# Designing a minibinder against a DUF2249 domain

A methionine on a short stretch of helix lies at the middle of this site, on a DUF2249 domain-containing protein from Deinococci. Around it are a pair of prolines, a tyrosine, aliphatic side chains and several acidic residues.

Target sequence: MGSRFLDNRGLEPPDPMIRTLEALEGMAPGEVLVIHNDRVPVYLLPQLADAGAEYQVEELPDGSARVRITKGA

Starting binder, 72 residues: DEEAEIEEIIEEILEALEEEDEELYEELRKFMESGDKVSPEEFVRFFMKFYRKSDSPEVKELFRKLLRLLIQ

Modelled complex:
């Protein structure tokens, strides 16, 4: 089971959110998606929970964020 | 003014949906008529759901514009 990666840095809203949710929709249960965004995507997180996904947020020293998203079973 | 721009886009979406998707049109109309205070987070959640439900490229583009204003 591999990880997918999306680099959303430099994209304008709502493209990071759309790309992330569309990728998640195509994932099998248990698959992992890691995104890299310019900042913590506060509006995305509740929607990940709504979709049954689990997530971990890592805020990086440069102010960007990585979110590790696991598709729900 | 941002609120006025948001309202204009919603009117355009409603006009497009009236002919293309009566069910989605009524759902959006009810959401806007509720009169309840809705947090920015709730607006984004709701409009993303509508964006994903729509089969129309024109409607999807209007929702994209709306979401860009809300998410900034």

All structures and effects described here were computed from models of the interface, not measured. Binder helix 3 lay across the target's Met17, Ile18 and Tyr43, while helix 4 covered the target's Pro13 and Pro14. Each step mutated the working design, the best binder up to that point.

## Helix 3 and its neighbors

The first step, R45A, removed a helix 3 arginine that formed a salt bridge with the target's Asp50. Predicted affinity was higher, and the mutation was kept. Ala45 packed against the target's Gln47. Exposed salt bridges often contribute little, and a small, helix-favoring residue may have fitted this edge better.

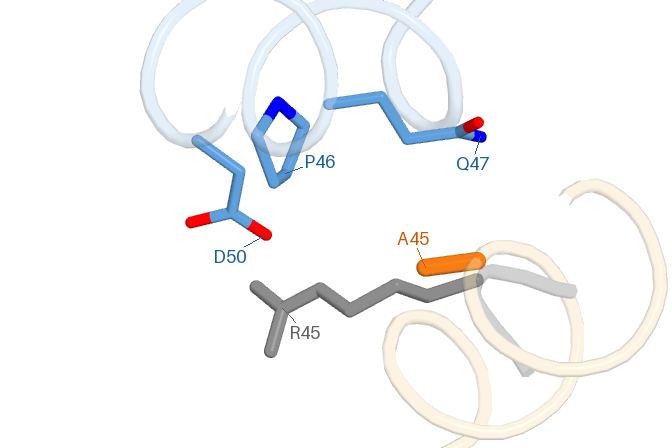
R45A beside target Pro46, Gln47 and Asp50, with the old side chain gray, the new one orange and target residues blue. Each close-up shows one of several predicted models, with close polar atoms joined by dashes; the discussion ignores those that don't recur across predictions.

M48Q+R68E changed a methionine lying on the target's Met17, Ile18, Leu21 and Gln47, and a helix 4 arginine that paired with the target's Glu12 and touched its Pro13. The pair was computed to be unfavorable and was dropped. Gln48 lost Ile18, and Glu68 only grazed the prolines. A polar amide on a hydrophobic patch, an acid near Glu12, or both could have been responsible.

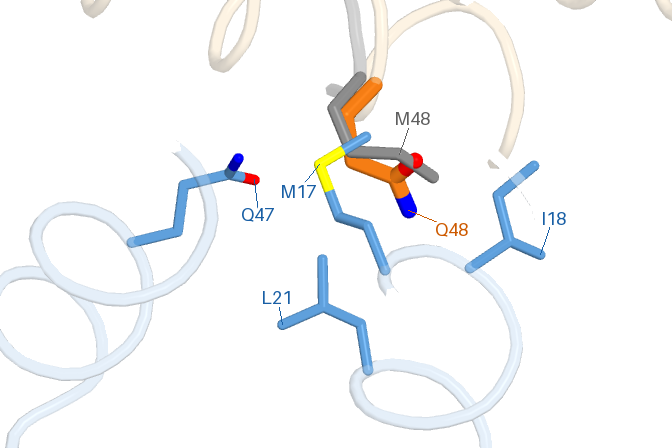
M48Q with target Met17, Ile18, Leu21 and Gln47.

A45D+Y51W replaced the alanine against the target's Gln47 and a tyrosine resting on its Ile18. Predicted affinity was far lower, so neither was retained. Asp45 hydrogen-bonded to Gln47 but sat close to the target's Asp50, suggesting charge repulsion. Trp51 still touched Ile18, though its bulk may also have mattered.

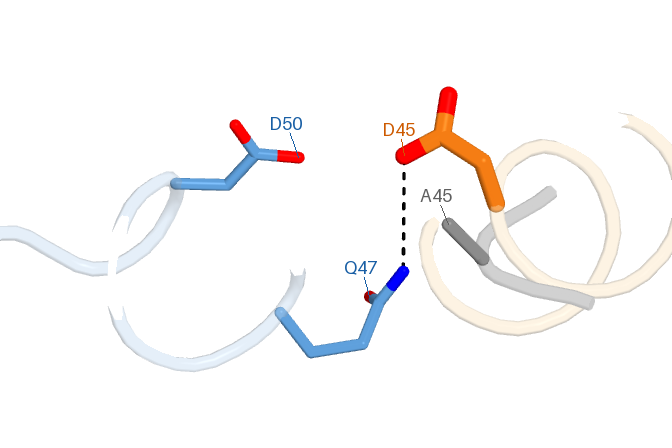
A45D with target Gln47 and Asp50.

In F43L+R52L, the binder's Phe43 had no steady target contact, while its Arg52 formed a salt bridge with the target's Glu25. The result was a better predicted binder and became the working design. Leu43 also stayed off the target, but Leu52 packed on Leu21 and Glu25, and the binder's Leu67 gained contact with Met17. Extending the hydrophobic patch plausibly helped, although an internal effect of Leu43 could not be excluded.

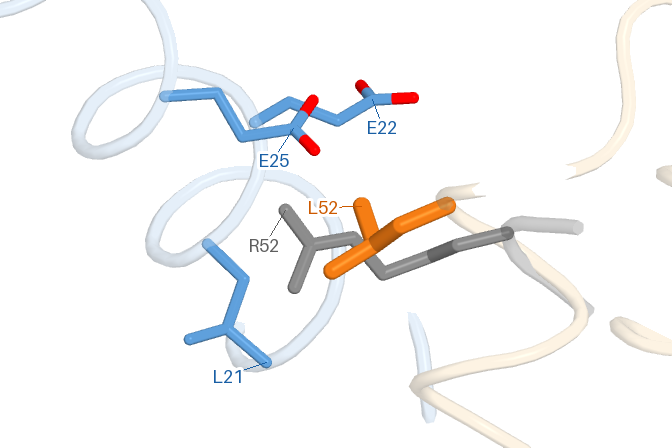
R52L with target Leu21, Glu22 and Glu25.

## The proline patch and the rim

E12R+I71M combined a helix 1 position lacking steady target contact with a helix 4 isoleucine touching the target's Pro13, Pro14, Met17 and Tyr43. The predicted effect was positive, and both mutations were carried forward. Arg12 made no steady contact, and Met71 kept the same partners, so the contacts did not explain the gain. Methionine may have fitted more closely, or Arg12 may have helped by making the binder less negative.

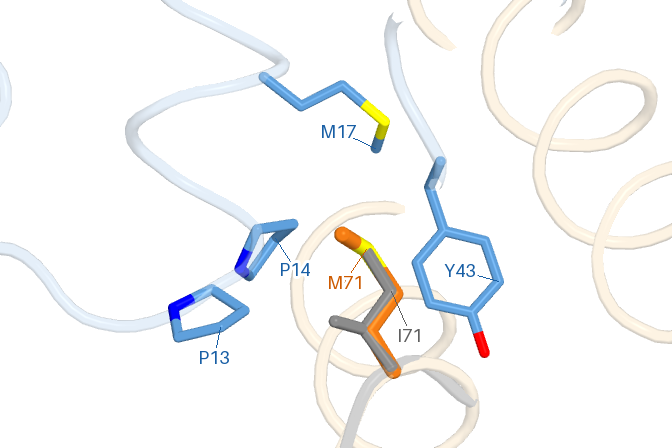
I71M with target Pro13, Pro14, Met17 and Tyr43.

L52H altered the leucine that now lay against the target's Leu21, Glu22 and Glu25. This variant was predicted to bind more weakly and was set aside. His52 hydrogen-bonded to Glu25 but gave up the packing, and a hydrogen bond from the binder's Tyr51 to Glu22 disappeared. Nonpolar coverage seemed more valuable here than a polar link to Glu25.

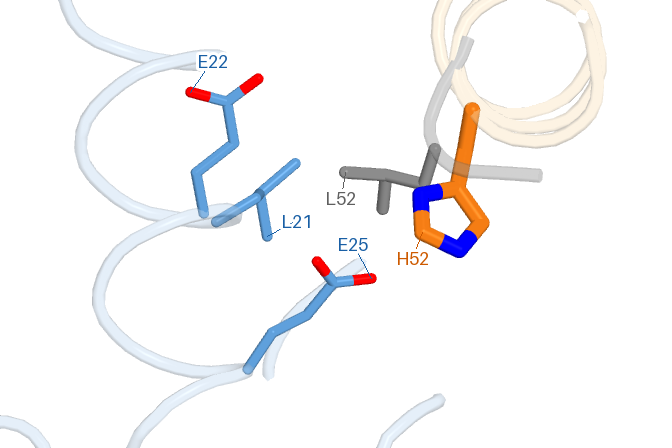
L52H with target Leu21, Glu22 and Glu25.

R68K exchanged an arginine, by now packing only on the target's Pro14, for lysine. Predicted affinity was essentially unchanged, and the working design kept arginine. Lys68 made the same contact, as expected of another long, basic side chain.

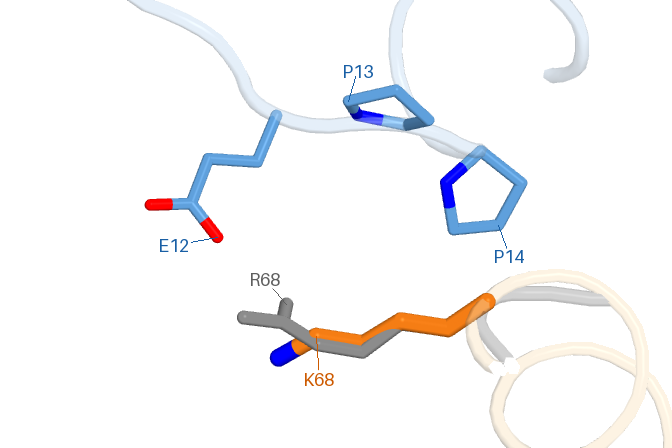
R68K with target Glu12, Pro13 and Pro14.

A45Y+Y51F enlarged the alanine beside the target's Gln47 and removed the hydroxyl from the tyrosine that touched its Ile18 and bonded to its Glu22. The combination was a poorer predicted binder and was discarded. Tyr45 packed on the target's Pro46, Gln47 and Asp50 and added hydrogen bonds, while Phe51 kept only Ile18. The binder's Val44 and Leu67 both lost Met17, so bulk at the edge may have shifted the binder off the center.

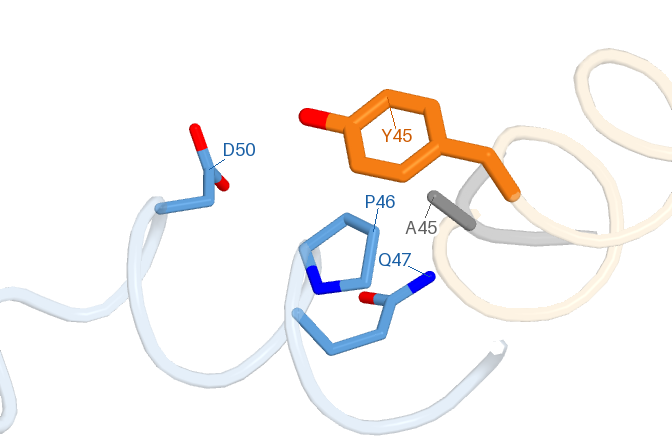
A45Y with target Pro46, Gln47 and Asp50.

P40H+L67A changed a proline that just brushed the target's Tyr43 and a leucine covering its Pro14 and Met17. The predicted effect was strongly negative, and the pair was rejected. His40 remained marginal, while Ala67 no longer reached Met17. Lost hydrophobic packing was a likely cause, but replacing proline could also have disturbed helix 3.

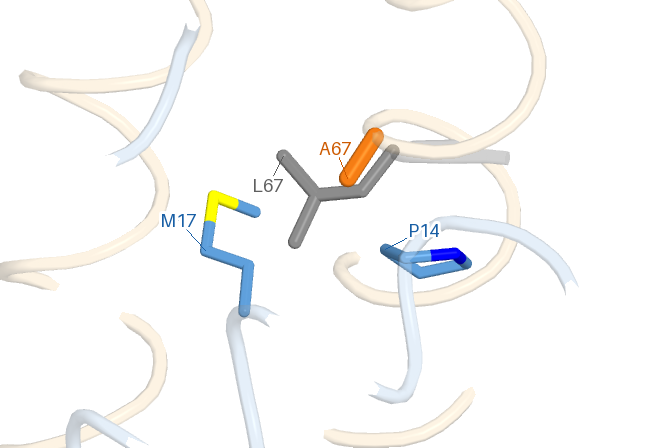
L67A with target Pro14 and Met17.

Y51N+R68K replaced the tyrosine contacting the target's Ile18 and Glu22, together with the arginine on its Pro14. The computed effect was neutral, and neither was adopted. Lys68 held Pro14, while Asn51 scarcely reached either partner. Since R68K alone had also been neutral, the tyrosine's ring and hydrogen bond appeared dispensable.

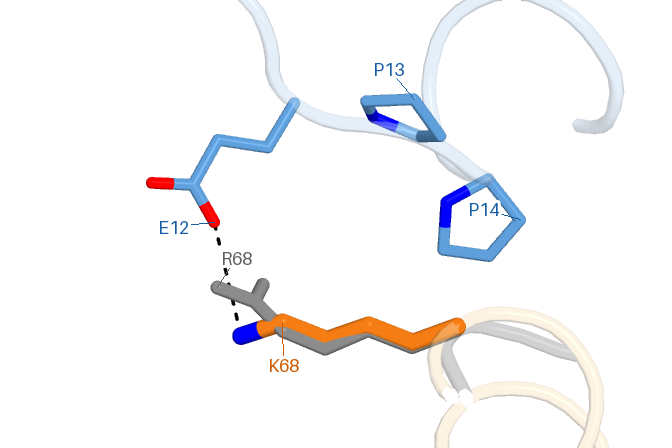
R68K, here made alongside Y51N, with target Glu12, Pro13 and Pro14.

## Around the target's Met17 and farther afield

V44I lengthened a valine packed on the target's Met17 and Tyr43. Predicted binding stayed about level, and valine remained. Ile44 touched the same residues, suggesting room for an extra carbon but no reward for it.

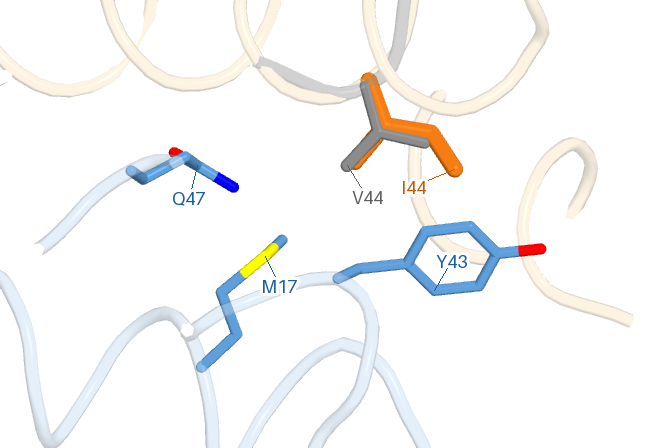
V44I with target Met17, Tyr43 and Gln47.

E8A removed a helix 1 glutamate with no steady target contact. It made no appreciable difference to predicted affinity and was not kept. Ala8 was likewise away from the interface.

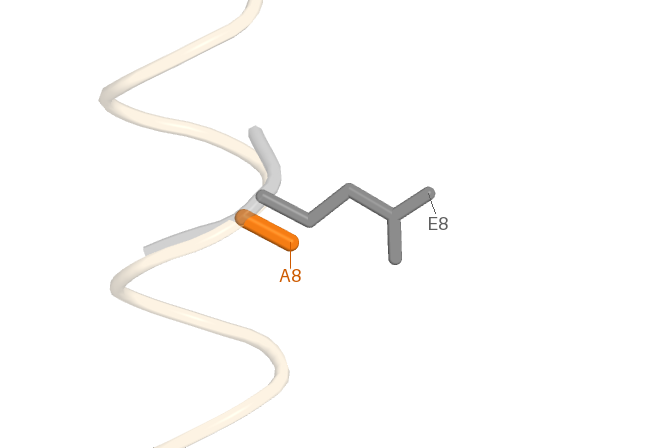
E8A, with no target residue near enough to be drawn.

R68S shortened the arginine lying on the target's Pro14. The variant was predicted to bind about as tightly, and the working design stood. Ser68 only skimmed Pro13 and Pro14, implying that neither length nor positive charge was needed here.

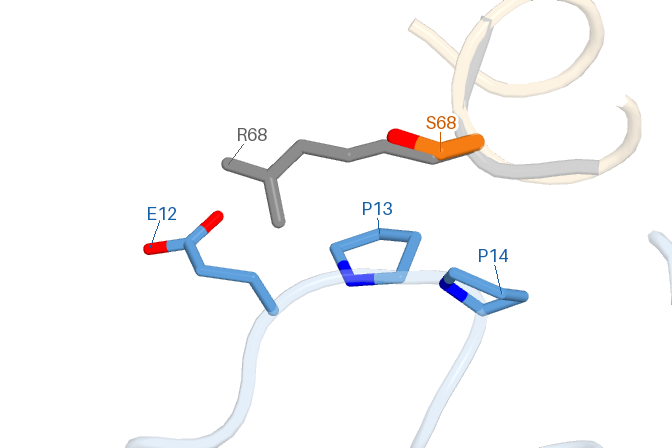
R68S with target Glu12, Pro13 and Pro14.

M48V+R64K changed the methionine spanning the target's Met17, Ile18, Leu21 and Gln47, and an arginine that packed on its Pro14 and Ile18 and paired with its Asp15. Predicted affinity was lower, and both were dropped. Lys64 preserved the arginine's contacts, whereas Val48 lost Ile18 and Gln47. That pointed to the shorter reach of valine, although neither mutation was tested alone.

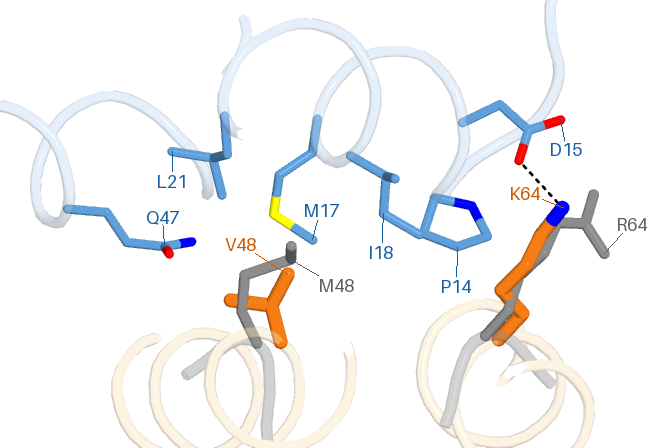
M48V+R64K with target Pro14, Asp15, Met17, Ile18, Leu21 and Gln47.

## Helix 4 and the target's Tyr43

E41A+M71D replaced a glutamate resting on the target's Tyr43 and the methionine bridging its prolines, Met17 and Tyr43. This was computed to be unfavorable and went no further. Ala41 still touched Tyr43, but Asp71 lost Pro14 and Met17. A short, charged side chain in nonpolar surroundings was the more probable culprit.

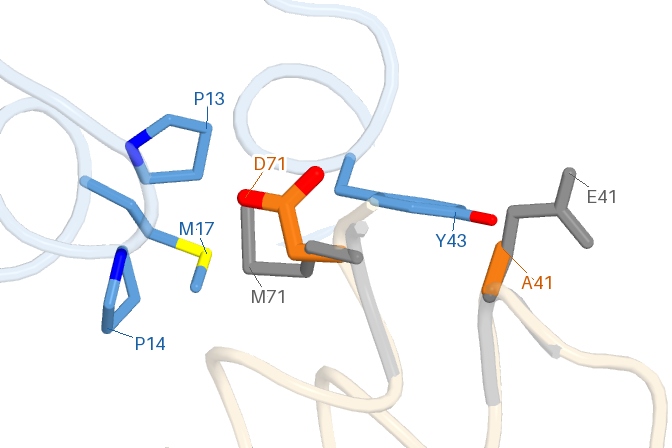
E41A+M71D with target Pro13, Pro14, Met17 and Tyr43.

R64Y+L67V altered the arginine salt-bridged to the target's Asp15 and the leucine on its Pro14 and Met17. The variant was predicted to bind more weakly and was not pursued. Tyr64 kept the packing on Pro14 and Ile18 but traded the salt bridge for a hydrogen bond. Val67, like alanine before it, fell short of Met17. Either loss could have accounted for the result.

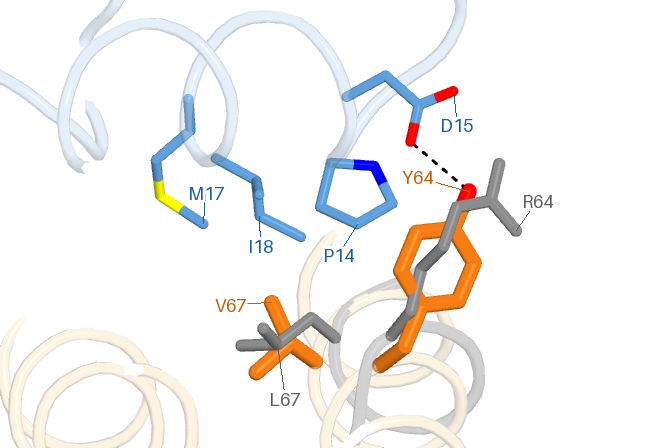
R64Y+L67V with target Pro14, Asp15, Met17 and Ile18.

E41F put an aromatic ring in place of the glutamate on the target's Tyr43. The predicted effect was negligible, and glutamate stayed. Phe41 touched the target's Val42 as well as Tyr43, but added packing at this edge apparently counted for little.

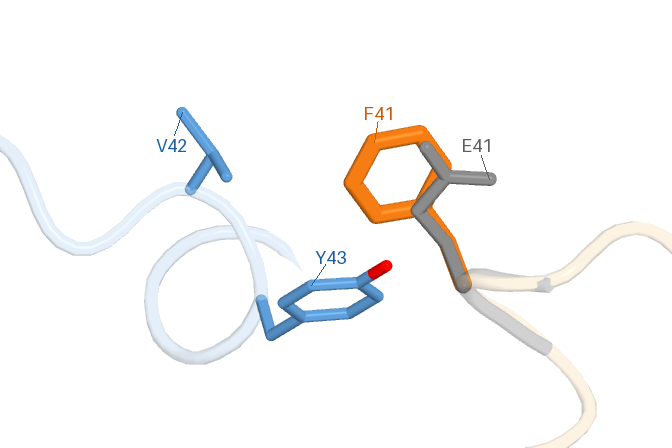
E41F with target Val42 and Tyr43.

M71F replaced the methionine against the target's Pro13, Pro14, Met17 and Tyr43. Predicted affinity was lower, and methionine was retained. Phe71 had the same partners, so contacts alone gave no explanation. A rigid ring may have fitted less well than a flexible chain.

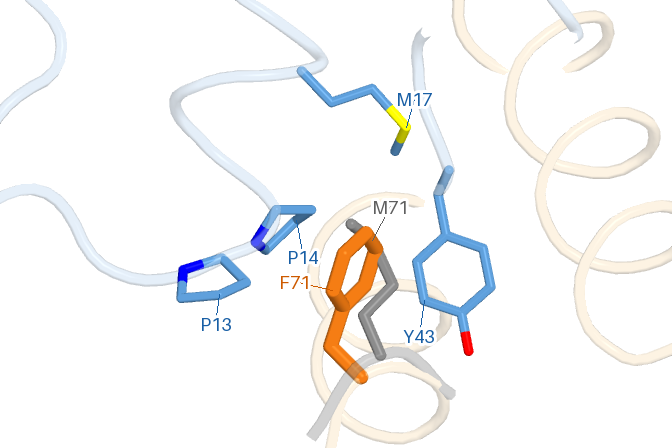
M71F with target Pro13, Pro14, Met17 and Tyr43.

## The assembled interface

The best design overall carried E12R+F43L+R45A+R52L+I71M. It was predicted to bind far more tightly than the starting binder, with a confidently modelled interface.

Final sequence: DEEAEIEEIIERILEALEEEDEELYEELRKFMESGDKVSPEELVAFFMKFYLKSDSPEVKELFRKLLRLLMQ

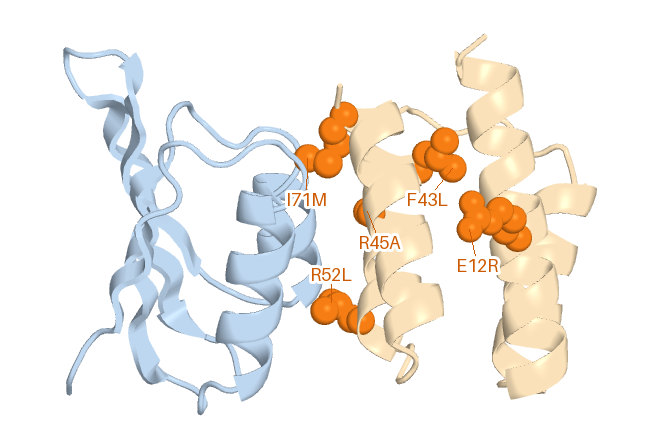
The final complex, with the target pale blue, the binder pale orange and side chains that differ from the start as orange spheres.

The predictions favored hydrophobic coverage of the target's Met17 and its neighbors, supplied by the binder's Val44, Met48, Leu67 and Met71. Position 44 accepted valine or isoleucine. Positions 48 and 67 appeared to need long nonpolar side chains, though the evidence came from paired mutations. Position 71 suited a flexible aliphatic residue, with methionine preferred to phenylalanine.

At the binder's edges, the models favored alanine at 45, leucine at 52 against the target's Leu21, and probably a basic residue at 64 facing its Asp15. Binder positions 41, 51 and 68 tolerated quite different side chains. The features to avoid were those that accompanied weaker predicted binding: acids near the target's Asp50 or Glu12, bulk at 45, histidine at 52, and shortened or polar side chains over the hydrophobic center. Extra polar bonds at the rim did not appear to make up for lost packing.